Side chains at the interface of a nanobody and an HPt domain protein

The starting design is a nanobody that sits against a largely helical, glutamate-rich face of its target, an HPt domain-containing protein from Cytophagales. All structures and binding effects here are computed predictions, and experiments might show something different.

Target sequence: MADKELIDLNQVRKIAYQDPDFTKEILNISIQEIPKITREIKTALEKKDSEASKQAVHKIKPTFYTLGSDHFGDLAKKVQDHLADGGELDSVIGEIEEIIAIEPVIIEEIKKKLTLLQGI

Starting nanobody: QVQLQESGGGLVQPGGSLRLSCAASGFTSRIKILRWYRQAPGEEREFVAFIVTNTGYTNYADSVKGRFTISRDNGKNTLYLQMNSLKPEDTAVYFCVANSAFEPPSWGQGTQVTVSS

A model of the two together, with the target as the first chain:
Amino acid sequence: MADKELIDLNQVRKIAYQDPDFTKEILNISIQEIPKITREIKTALEKKDSEASKQAVHKIKPTFYTLGSDHFGDLAKKVQDHLADGGELDSVIGEIEEIIAIEPVIIEEIKKKLTLLQGI
Amino acid sequence: QVQLQESGGGLVQPGGSLRLSCAASGFTSRIKILRWYRQAPGEEREFVAFIVTNTGYTNYADSVKGRFTISRDNGKNTLYLQMNSLKPEDTAVYFCVANSAFEPPSWGQGTQVTVSS
């Protein structure tokens, strides 16, 4: 059983070319962007808007992969591909709700990683 | 809308084991993520583990990996935390937490775990 971290600092550092300031900037940008996009996802799902749901999930997907949250990146990719293939929104509501529900956990973990980087 | 009740806490010696339970009731079909948190006196709450209800994907804090196991029963209304190789540092009140997409997180009242010789 692979015990991956929700936020993988080694992945973030790799994206940042090992630059400590850029690593922190990616994390700070993610704290700002994840709540915005999650609100878009919530709104799209409440309206039962399949195209808006697809577009909002597409927006958050690269943020998950940049953070090393591959489970949620893969989940976002699954939803996006399903809707792009003309699949019914109702069949992926559970997956979309999972993406929405992880937001406070991911934000907590990003803040913990920022605190760790400042204390080093 | 979701009520959570923890049980199974107690006093145990270092190296011992405990199994915590969390019974969920109410609108439990809306729960997407179930979590365990803990809080030692004078400390901030600390993440322990979560499980995604749909897929069974699990995640653990580094401090408990390999010692603790999060799981759910077949009825999916009870969350468990199997705690092995307990250390004094694991002494805390343990909280069950439920996340859903459109509601604030629901918290249980907590159960005390004390690891002491």
């Amino acid at each position: 059983m692979a015990d991956k971290e929700l936020i993988d600092l080694n992945q973030v550092r790799k994206i940042a070319y090992q630059d400590p300031d850029f690593t922190k900037e990616i994390l700070n940008i993610s704290i700002q962007e994840i709540p915005k996009i999650t609100r878009e996802i919530k709104t799209a799902l409440e309206k039962k808007d399949s195209e808006a749901s697809k577009q909002a999930v597409h927006k958050i997907k690269p943020t998950f992969y940049t953070l090393g949250s591959d489970h949620f990146g893969d989940l976002a990719k699954k939803v996006q591909d399903h809707l792009a293939d003309g699949g019914e929104l109702d069949s992926v509501i559970g997956e979309i709700e999972e993406i929405i529900a992880i937001e406070p956990v991911i934000i907590e973990e990003i803040k913990k990683k920022l605190t760790l980087l400042q204390g080093i | 809308q979701v009520q959570l009740q923890e049980s199974g806490g107690g006093l145990v010696q270092p190296g011992g084991s405990l199994r915590l339970s969390c019974a969920a009731s109410g609108f439990t079909s809306r729960i997407k993520i179930l979590r365990w948190y803990r809080q030692a006196p004078g400390e901030e709450r600390e993440f322990v583990a979560f499980i995604v209800t749909n897929t069974g994907y699990t995640n653990y804090a580094d401090s408990v990996k390999g010692r603790f196991t999060i799981s759910r029963d077949n009825g999916k209304n009870t969350l468990y935390l199997q705690m092995n190789s307990l250390k004094p540092e694991d002494t805390a009140v343990y909280f069950c937490v439920a996340n859903s997409a459109f509601e604030p997180p629901s918290w249980g009242q907590g159960t005390q775990v004390t690891v002491s010789s």

Numbering is sequential along each chain, rather than by an antibody scheme. In CDR1, the binder's Lys32 forms a salt bridge with target Glu97, Ile33 lies against target Ala101 and Ile102, and Arg35 pairs with target Glu108. In CDR2, Phe50 covers target Leu6, Ile102 and Val105, while Tyr57 rests on target His71 and Phe72. From CDR3, Phe102 reaches target Lys42, Leu45 and Glu46. Each mutant is made from and compared with the best design so far, called the working design.

1. Does changing serine 100 to asparagine leave the binder's affinity intact? No, predicted affinity drops. This CDR3 serine only grazes target Ala101, yet with asparagine the model cannot place the binder reliably. So faint a contact does not explain the loss. Serine stays.

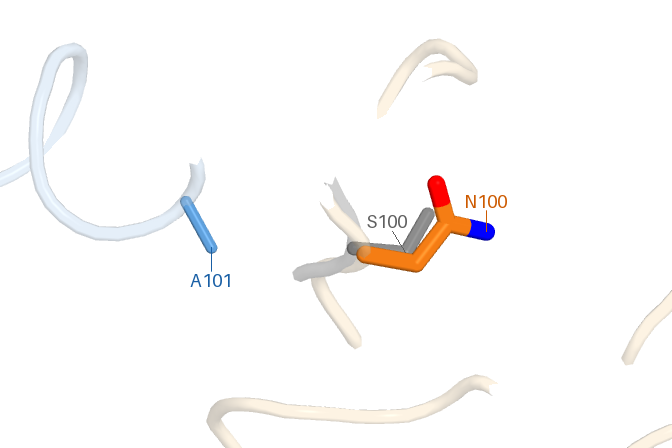
Serine 100 to asparagine near target Ala101, with the old side chain gray, the new one orange and target residues blue. Only one of the repeated predictions is pictured each time, with dashes for its possible hydrogen bonds; a bond that most other predictions lack is treated as absent in the text.

2. Does lysine 32 to arginine strengthen binding? Yes, it strengthens predicted binding. Arginine keeps the salt bridge with target Glu97 and the packing against Glu97 and Glu98, though it loses touch with target Ala101. The binder's Arg30 and Phe102 now also engage Glu97, Arg30 through a salt bridge. Arginine's broad, charged tip probably suits this acidic patch, and it enters the working design.

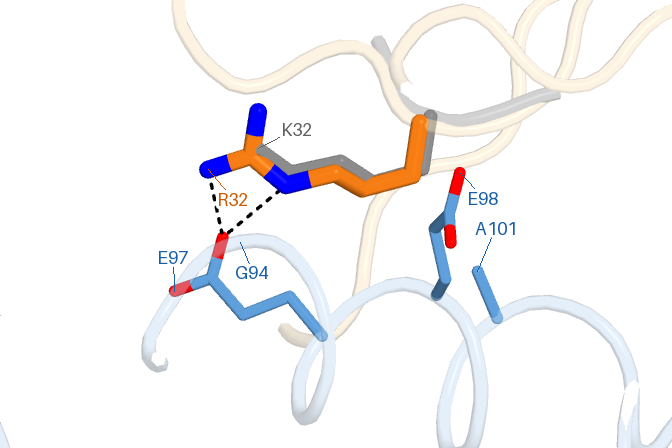
Lysine 32 to arginine beside target Glu97, Glu98 and Ala101.

3. What do isoleucine 33 to valine and asparagine 54 to lysine together do to binding? They strengthen it greatly in the model. Valine keeps isoleucine's contacts with target Ala101 and Ile102. Where asparagine leaned on target Glu98, lysine lies along Gly94 and Glu95 and hydrogen-bonds to Glu98 through its backbone. The binder's Thr55 gains hydrogen bonds to target His71 and Glu98 and contact with Leu75, while its Asn99 loses a bond to the target backbone. CDR2 appears better seated, but neither substitution can be credited alone. Both are carried forward.

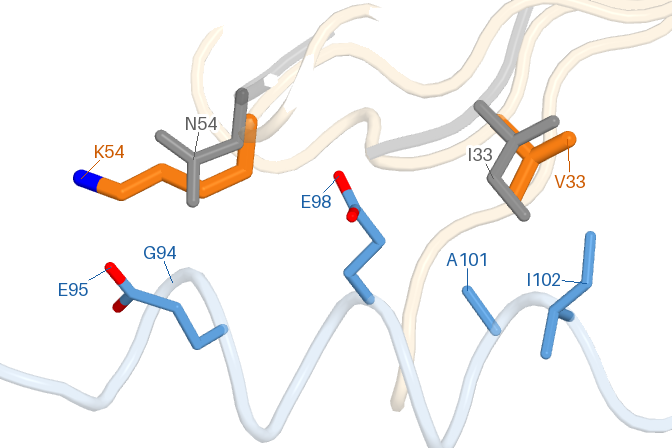
Isoleucine 33 to valine and asparagine 54 to lysine, with target Glu95, Glu98, Ala101 and Ile102.

4. Hypothetically, would valine 52 to isoleucine make this binder worse or better? Much worse, by prediction. Valine sits against target Glu98, and the isoleucine mutant has no dependable bound position. There may be little room for an extra carbon beside that glutamate, so the substitution is dropped.

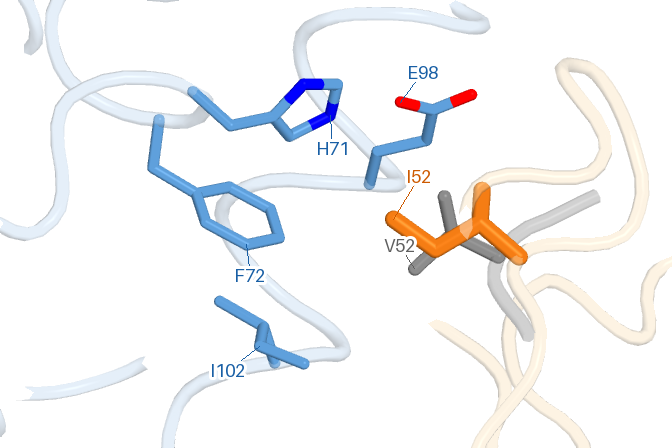
Valine 52 to isoleucine near target Phe72, Glu98 and Ile102.

5. Does tyrosine 57 to arginine leave affinity intact? No, computed affinity falls sharply. The tyrosine ring rests on target His71 and Phe72, whereas with arginine the complex becomes uncertain. A flexible, charged chain is probably a poor replacement for a ring among other rings. Tyrosine is retained.

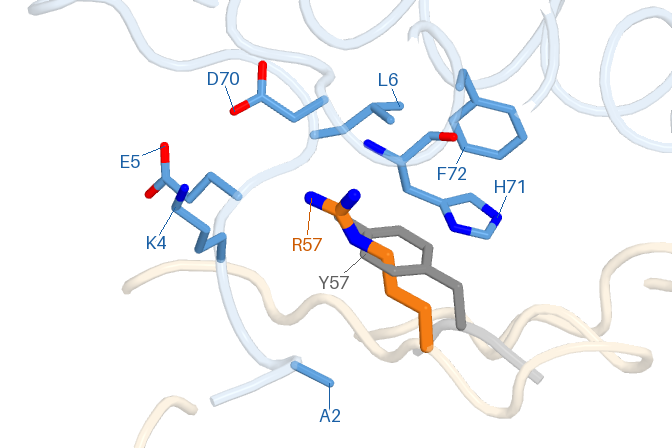
Tyrosine 57 to arginine beside target His71 and Phe72.

6. Does asparagine 99 to proline, combined with phenylalanine 102 to histidine, strengthen binding? No, modelled binding gets far weaker. Asn99 only brushes target Ala101 and Pro104, while Phe102 nestles against target Lys42, Leu45, Glu46 and Glu97. The mutant finds no convincing placement. Proline may distort CDR3, and histidine offers a smaller, more polar ring, but their effects cannot be separated. Neither is kept.

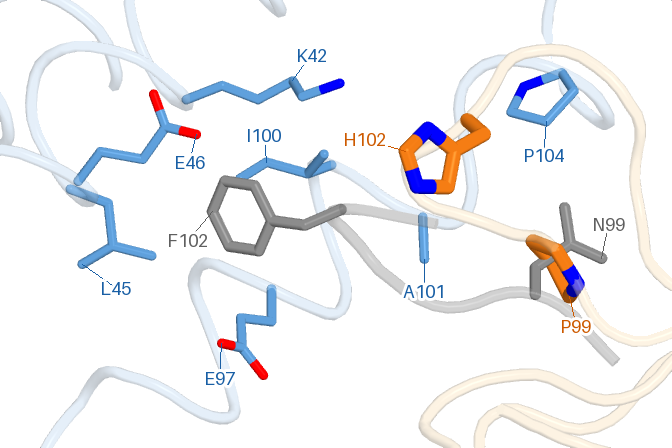
Asparagine 99 to proline and phenylalanine 102 to histidine, overlaid on the working design's pose near target Lys42, Leu45, Glu46 and Pro104.

7. What does arginine 32 to tyrosine do to binding? It is predicted to weaken it greatly. Tyrosine keeps arginine's packing on target Glu97, Glu98 and Ala101 and adds Gly94, but the salt bridge to Glu97 becomes a hydrogen bond. The binder's Arg30 also loses its bridge there. New salt bridges from its Arg35 to target Glu108 and its Lys54 to target Glu95 do not compensate, suggesting that charge near Glu97 matters particularly. Arginine stays.

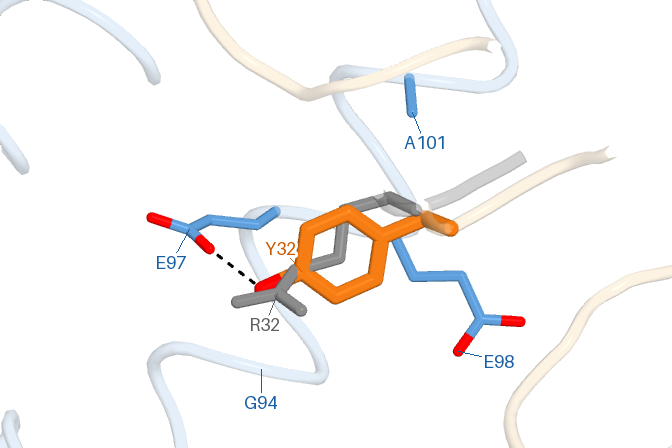
Arginine 32 to tyrosine beside target Gly94, Glu97, Glu98 and Ala101.

8. Would threonine 55 to histidine make the binder worse or better? Far worse, according to the model. Histidine still touches target Leu75 and hydrogen-bonds to Glu98, but loses threonine's contact with His71. The backbone bonds from binder positions 54 and 55 to target Glu98 also disappear. The rigid ring may fit this turn poorly, though the lost bonds need not be the cause. Threonine remains.

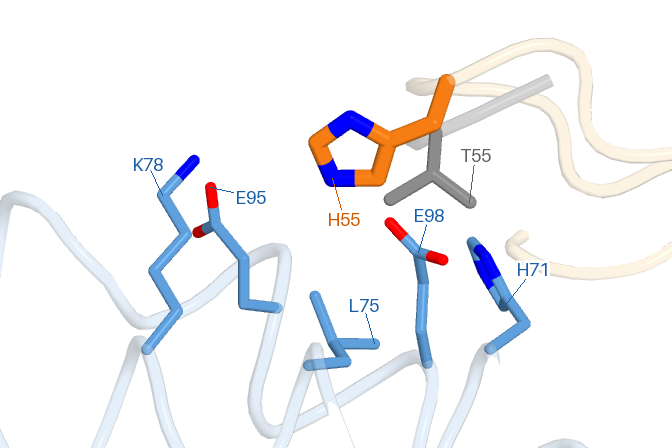
Threonine 55 to histidine near target His71, Leu75 and Glu98.

9. Do arginine 30 to tyrosine and arginine 32 to tyrosine together leave affinity intact? No, expected affinity drops steeply. Both salt bridges to target Glu97 vanish: Tyr30 makes no lasting contact, and Tyr32 offers packing and a hydrogen bond. The binder's Lys54 also loses its hold on target Gly94, Glu95 and Glu98. Since Tyr32 alone already does great harm, the share due to Tyr30 is unclear. Both arginines stay.

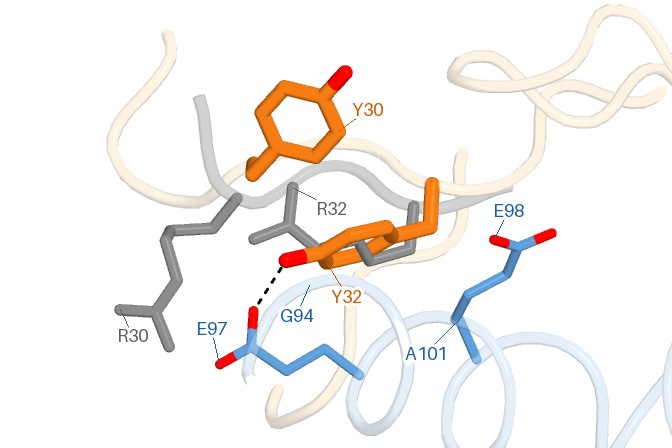
Arginines 30 and 32 to tyrosine, with target Gly94, Glu97, Glu98 and Ala101.

10. Does arginine 32 to aspartate strengthen binding? No, predicted binding becomes much weaker, and the model no longer settles on a complex. A short, negative side chain replaces the positive one that paired with target Glu97 and lay against Glu98. Repulsion from those glutamates is a likely reason. The working design is unchanged.

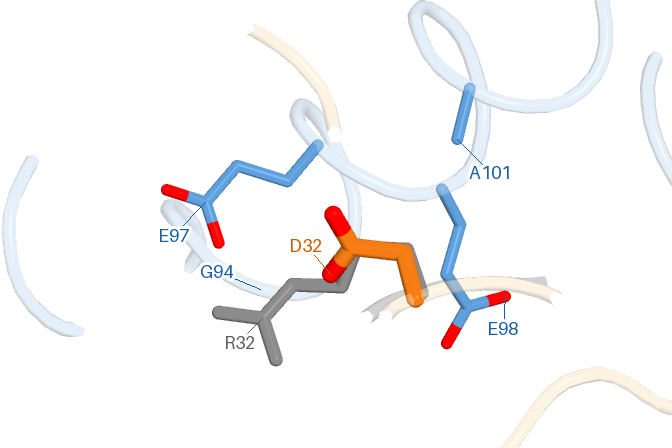
Arginine 32 to aspartate beside target Glu97 and Glu98.

11. What does arginine 32 to tyrosine, paired with lysine 54 to serine, do to binding? It weakens computed binding severely. Tyr32 again trades the salt bridge with target Glu97 for a hydrogen bond. Serine bonds to target Glu98 but gives up lysine's contacts with Gly94 and Glu95. The binder's Arg30 loses its bridge, and its Thr55 leaves target His71 and Leu75. Serine does not rescue Tyr32, although its own effect is unresolved. Both are discarded.

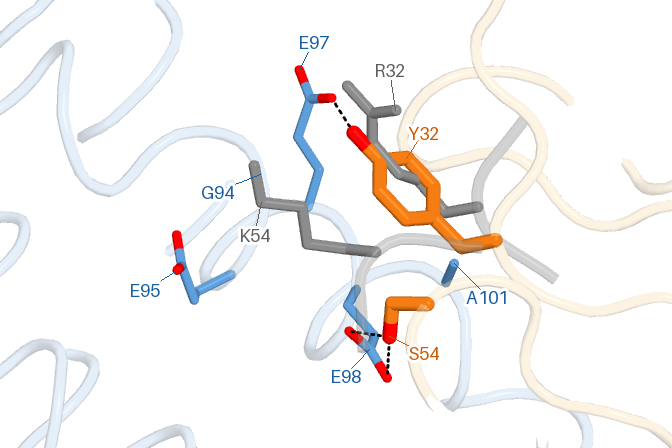
Arginine 32 to tyrosine and lysine 54 to serine, with target Gly94, Glu95, Glu97 and Glu98.

12. Hypothetically, would tyrosine 57 to histidine make the binder worse or better? Worse, in the prediction. Histidine meets the same target residues, His71 and Phe72, so the contacts alone do not explain the decline. It does less harm than arginine, consistent with a preference for a ring, ideally a larger one. Tyrosine stays.

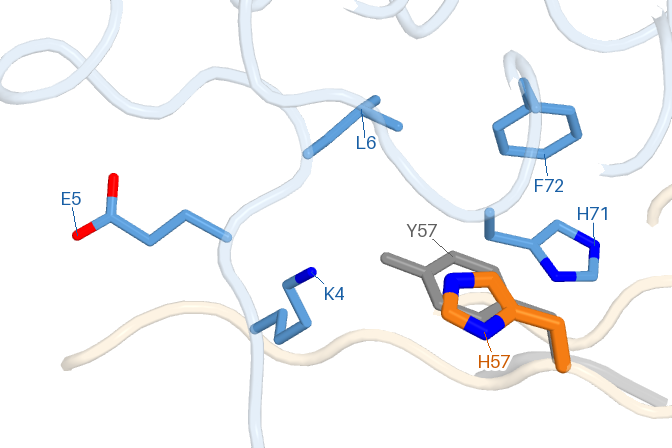
Tyrosine 57 to histidine against target His71 and Phe72.

13. Does threonine 55 to lysine leave affinity intact? Yes, predicted affinity is about the same. Lysine abandons threonine's contacts with target His71, Leu75 and Glu98 and approaches the like-charged target Lys78. Meanwhile, the binder's Lys54 loses its backbone bond to target Glu98 but gains a salt bridge with Glu95, and its Asn99 bonds to the backbone of target Ala101. These gains may offset the losses, but the contacts do not fully explain why lysine is tolerated and histidine is not. With no clear gain, threonine remains.

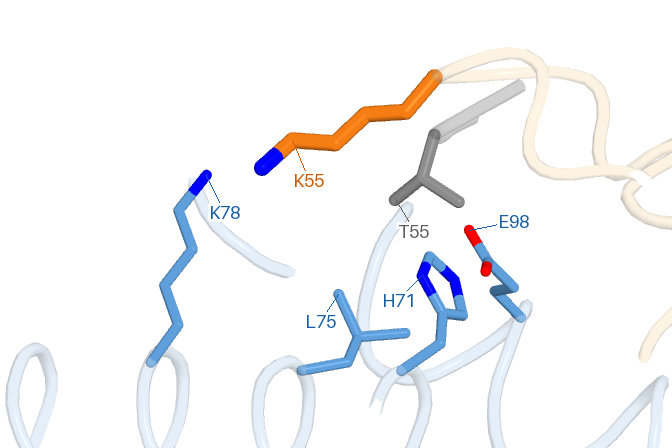
Threonine 55 to lysine near target His71, Leu75, Lys78 and Glu98.

14. Does phenylalanine 50 to asparagine strengthen binding? No, modelled binding gets much weaker. Phenylalanine covers the hydrophobic patch of target Leu6, Ile102 and Val105, while the small, polar asparagine only skims the last two. New contacts elsewhere, including a salt bridge from binder Arg35 to target Glu108, apparently cannot replace that buried surface. Phenylalanine is retained.

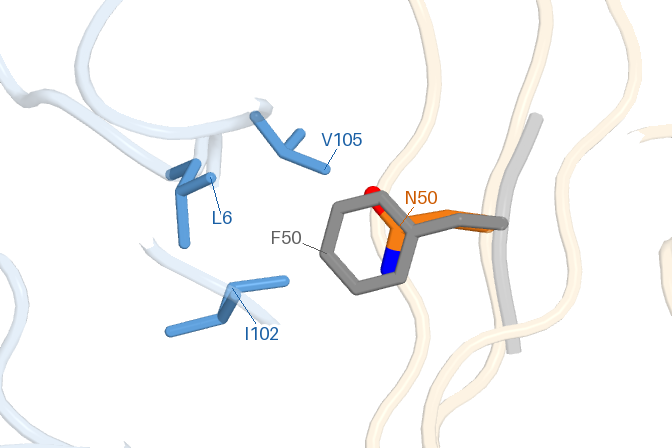
Phenylalanine 50 to asparagine over target Leu6, Ile102 and Val105.

15. What do asparagine 59 to tyrosine and phenylalanine 102 to serine together do to binding? They greatly weaken it in the model, leaving no trustworthy bound arrangement. Asn59 hydrogen-bonds to the backbone of target Lys4, and Phe102 occupies the site around target Leu45. Tyrosine may crowd the first site and serine may underfill the second, but either could be responsible. Neither is adopted.

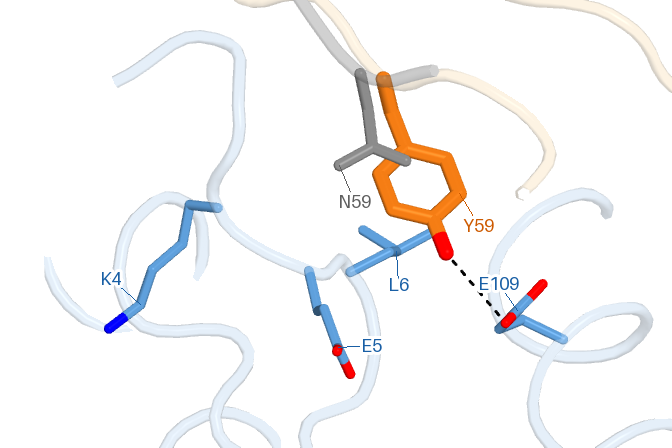
Asparagine 59 to tyrosine near target Lys4, Glu5 and Leu6.

16. Would phenylalanine 102 to lysine make the binder worse or better? Worse, as computed. The ring's contacts with target Lys42, Leu45, Glu46 and Glu97 shrink to a light touch on Lys42, and lysine forms no salt bridge with either glutamate. This site seems to favor a broad nonpolar surface over added charge. Phenylalanine stays.

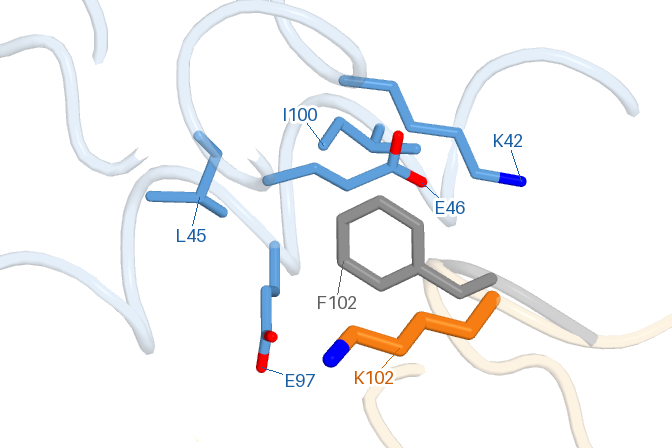
Phenylalanine 102 to lysine near target Lys42, Leu45, Glu46 and Glu97.

17. Does valine 52 to threonine leave affinity intact? No, predicted affinity actually increases, and by a large margin. Threonine rests against target Glu98 as valine did. The binder's Thr53 gains a backbone hydrogen bond to that glutamate, and its Asn99 regains one to the backbone of target Ala101. Unlike isoleucine, threonine preserves valine's size, and its hydroxyl probably makes a better neighbor for a carboxylate than a methyl does. It joins the working design.

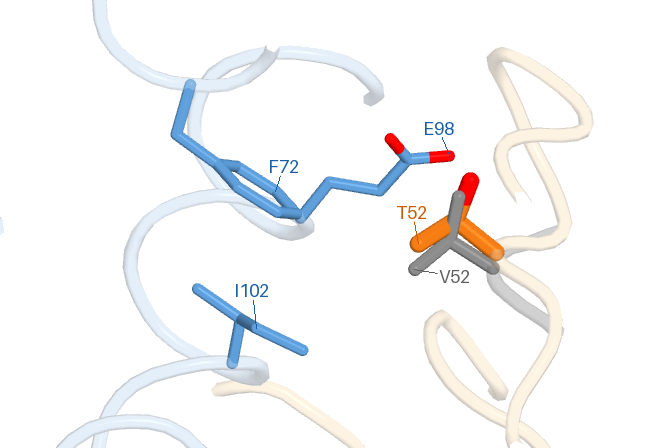
Valine 52 to threonine near target Phe72, Glu98 and Ile102.

18. Does arginine 32 to isoleucine, together with threonine 53 to arginine, strengthen binding? No, predicted binding gets weaker. Isoleucine keeps the packing on target Glu97, Glu98 and Ala101 but cannot form the salt bridge. Arg53 merely preserves threonine's backbone bond to target Glu98. The binder's Thr52 gains a bond to Glu98, while its Thr55 leaves target Leu75. Lost charge at position 32 is a plausible cause, though it is not isolated here. Neither substitution is kept.

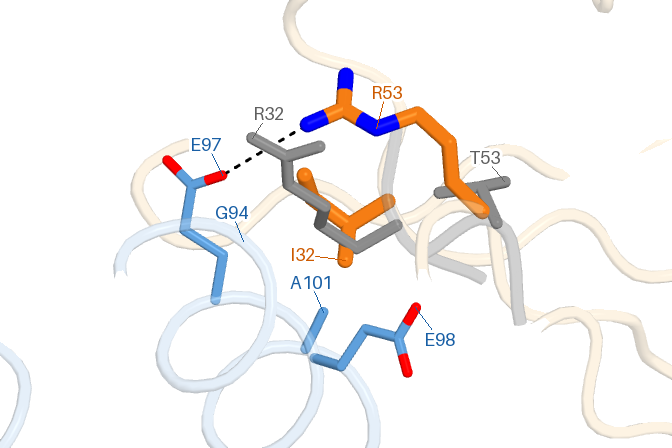
Arginine 32 to isoleucine and threonine 53 to arginine, with target Glu97, Glu98 and Ala101.

The best design overall is mutant 17, which carries lysine 32 to arginine, isoleucine 33 to valine, valine 52 to threonine and asparagine 54 to lysine. It is predicted to bind far better than the start, with a confidently modelled interface.

Final nanobody: QVQLQESGGGLVQPGGSLRLSCAASGFTSRIRVLRWYRQAPGEEREFVAFITTKTGYTNYADSVKGRFTISRDNGKNTLYLQMNSLKPEDTAVYFCVANSAFEPPSWGQGTQVTVSS

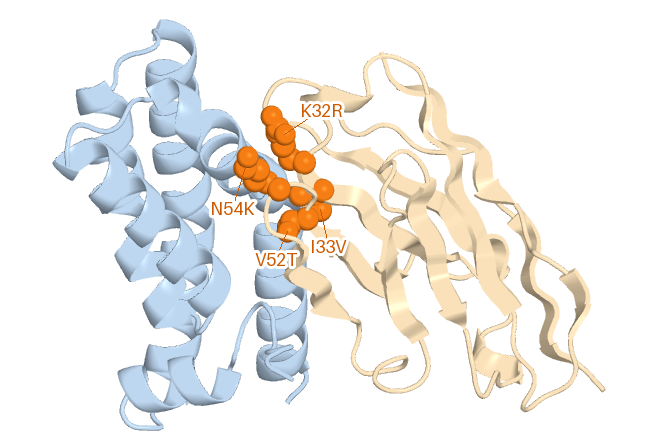
The whole final complex, with the target pale blue, the binder pale orange and side chains that differ from the start as orange spheres.

The predictions favor a binder that meets the target's acidic helix with positive charge and hydrogen bond donors. Arginine at binder position 32 pairs with target Glu97. A compact, polar threonine at 52 sits beside target Glu98, which accepts backbone hydrogen bonds from binder positions 53 to 55. Lysine at 54 and valine at 33 are favored as a pair.

Around this polar center, the predictions favor large aromatic side chains on the binder: Phe50 over target Leu6, Ile102 and Val105, Tyr57 against target His71 and Phe72, and Phe102 beside target Leu45. They argue against making those rings smaller or charged, placing a neutral or acidic residue at 32, enlarging 52 to isoleucine, or introducing histidine at 55 or asparagine at 100. Extra contacts elsewhere are not expected to make up for losing the charge at 32 or the ring at 50.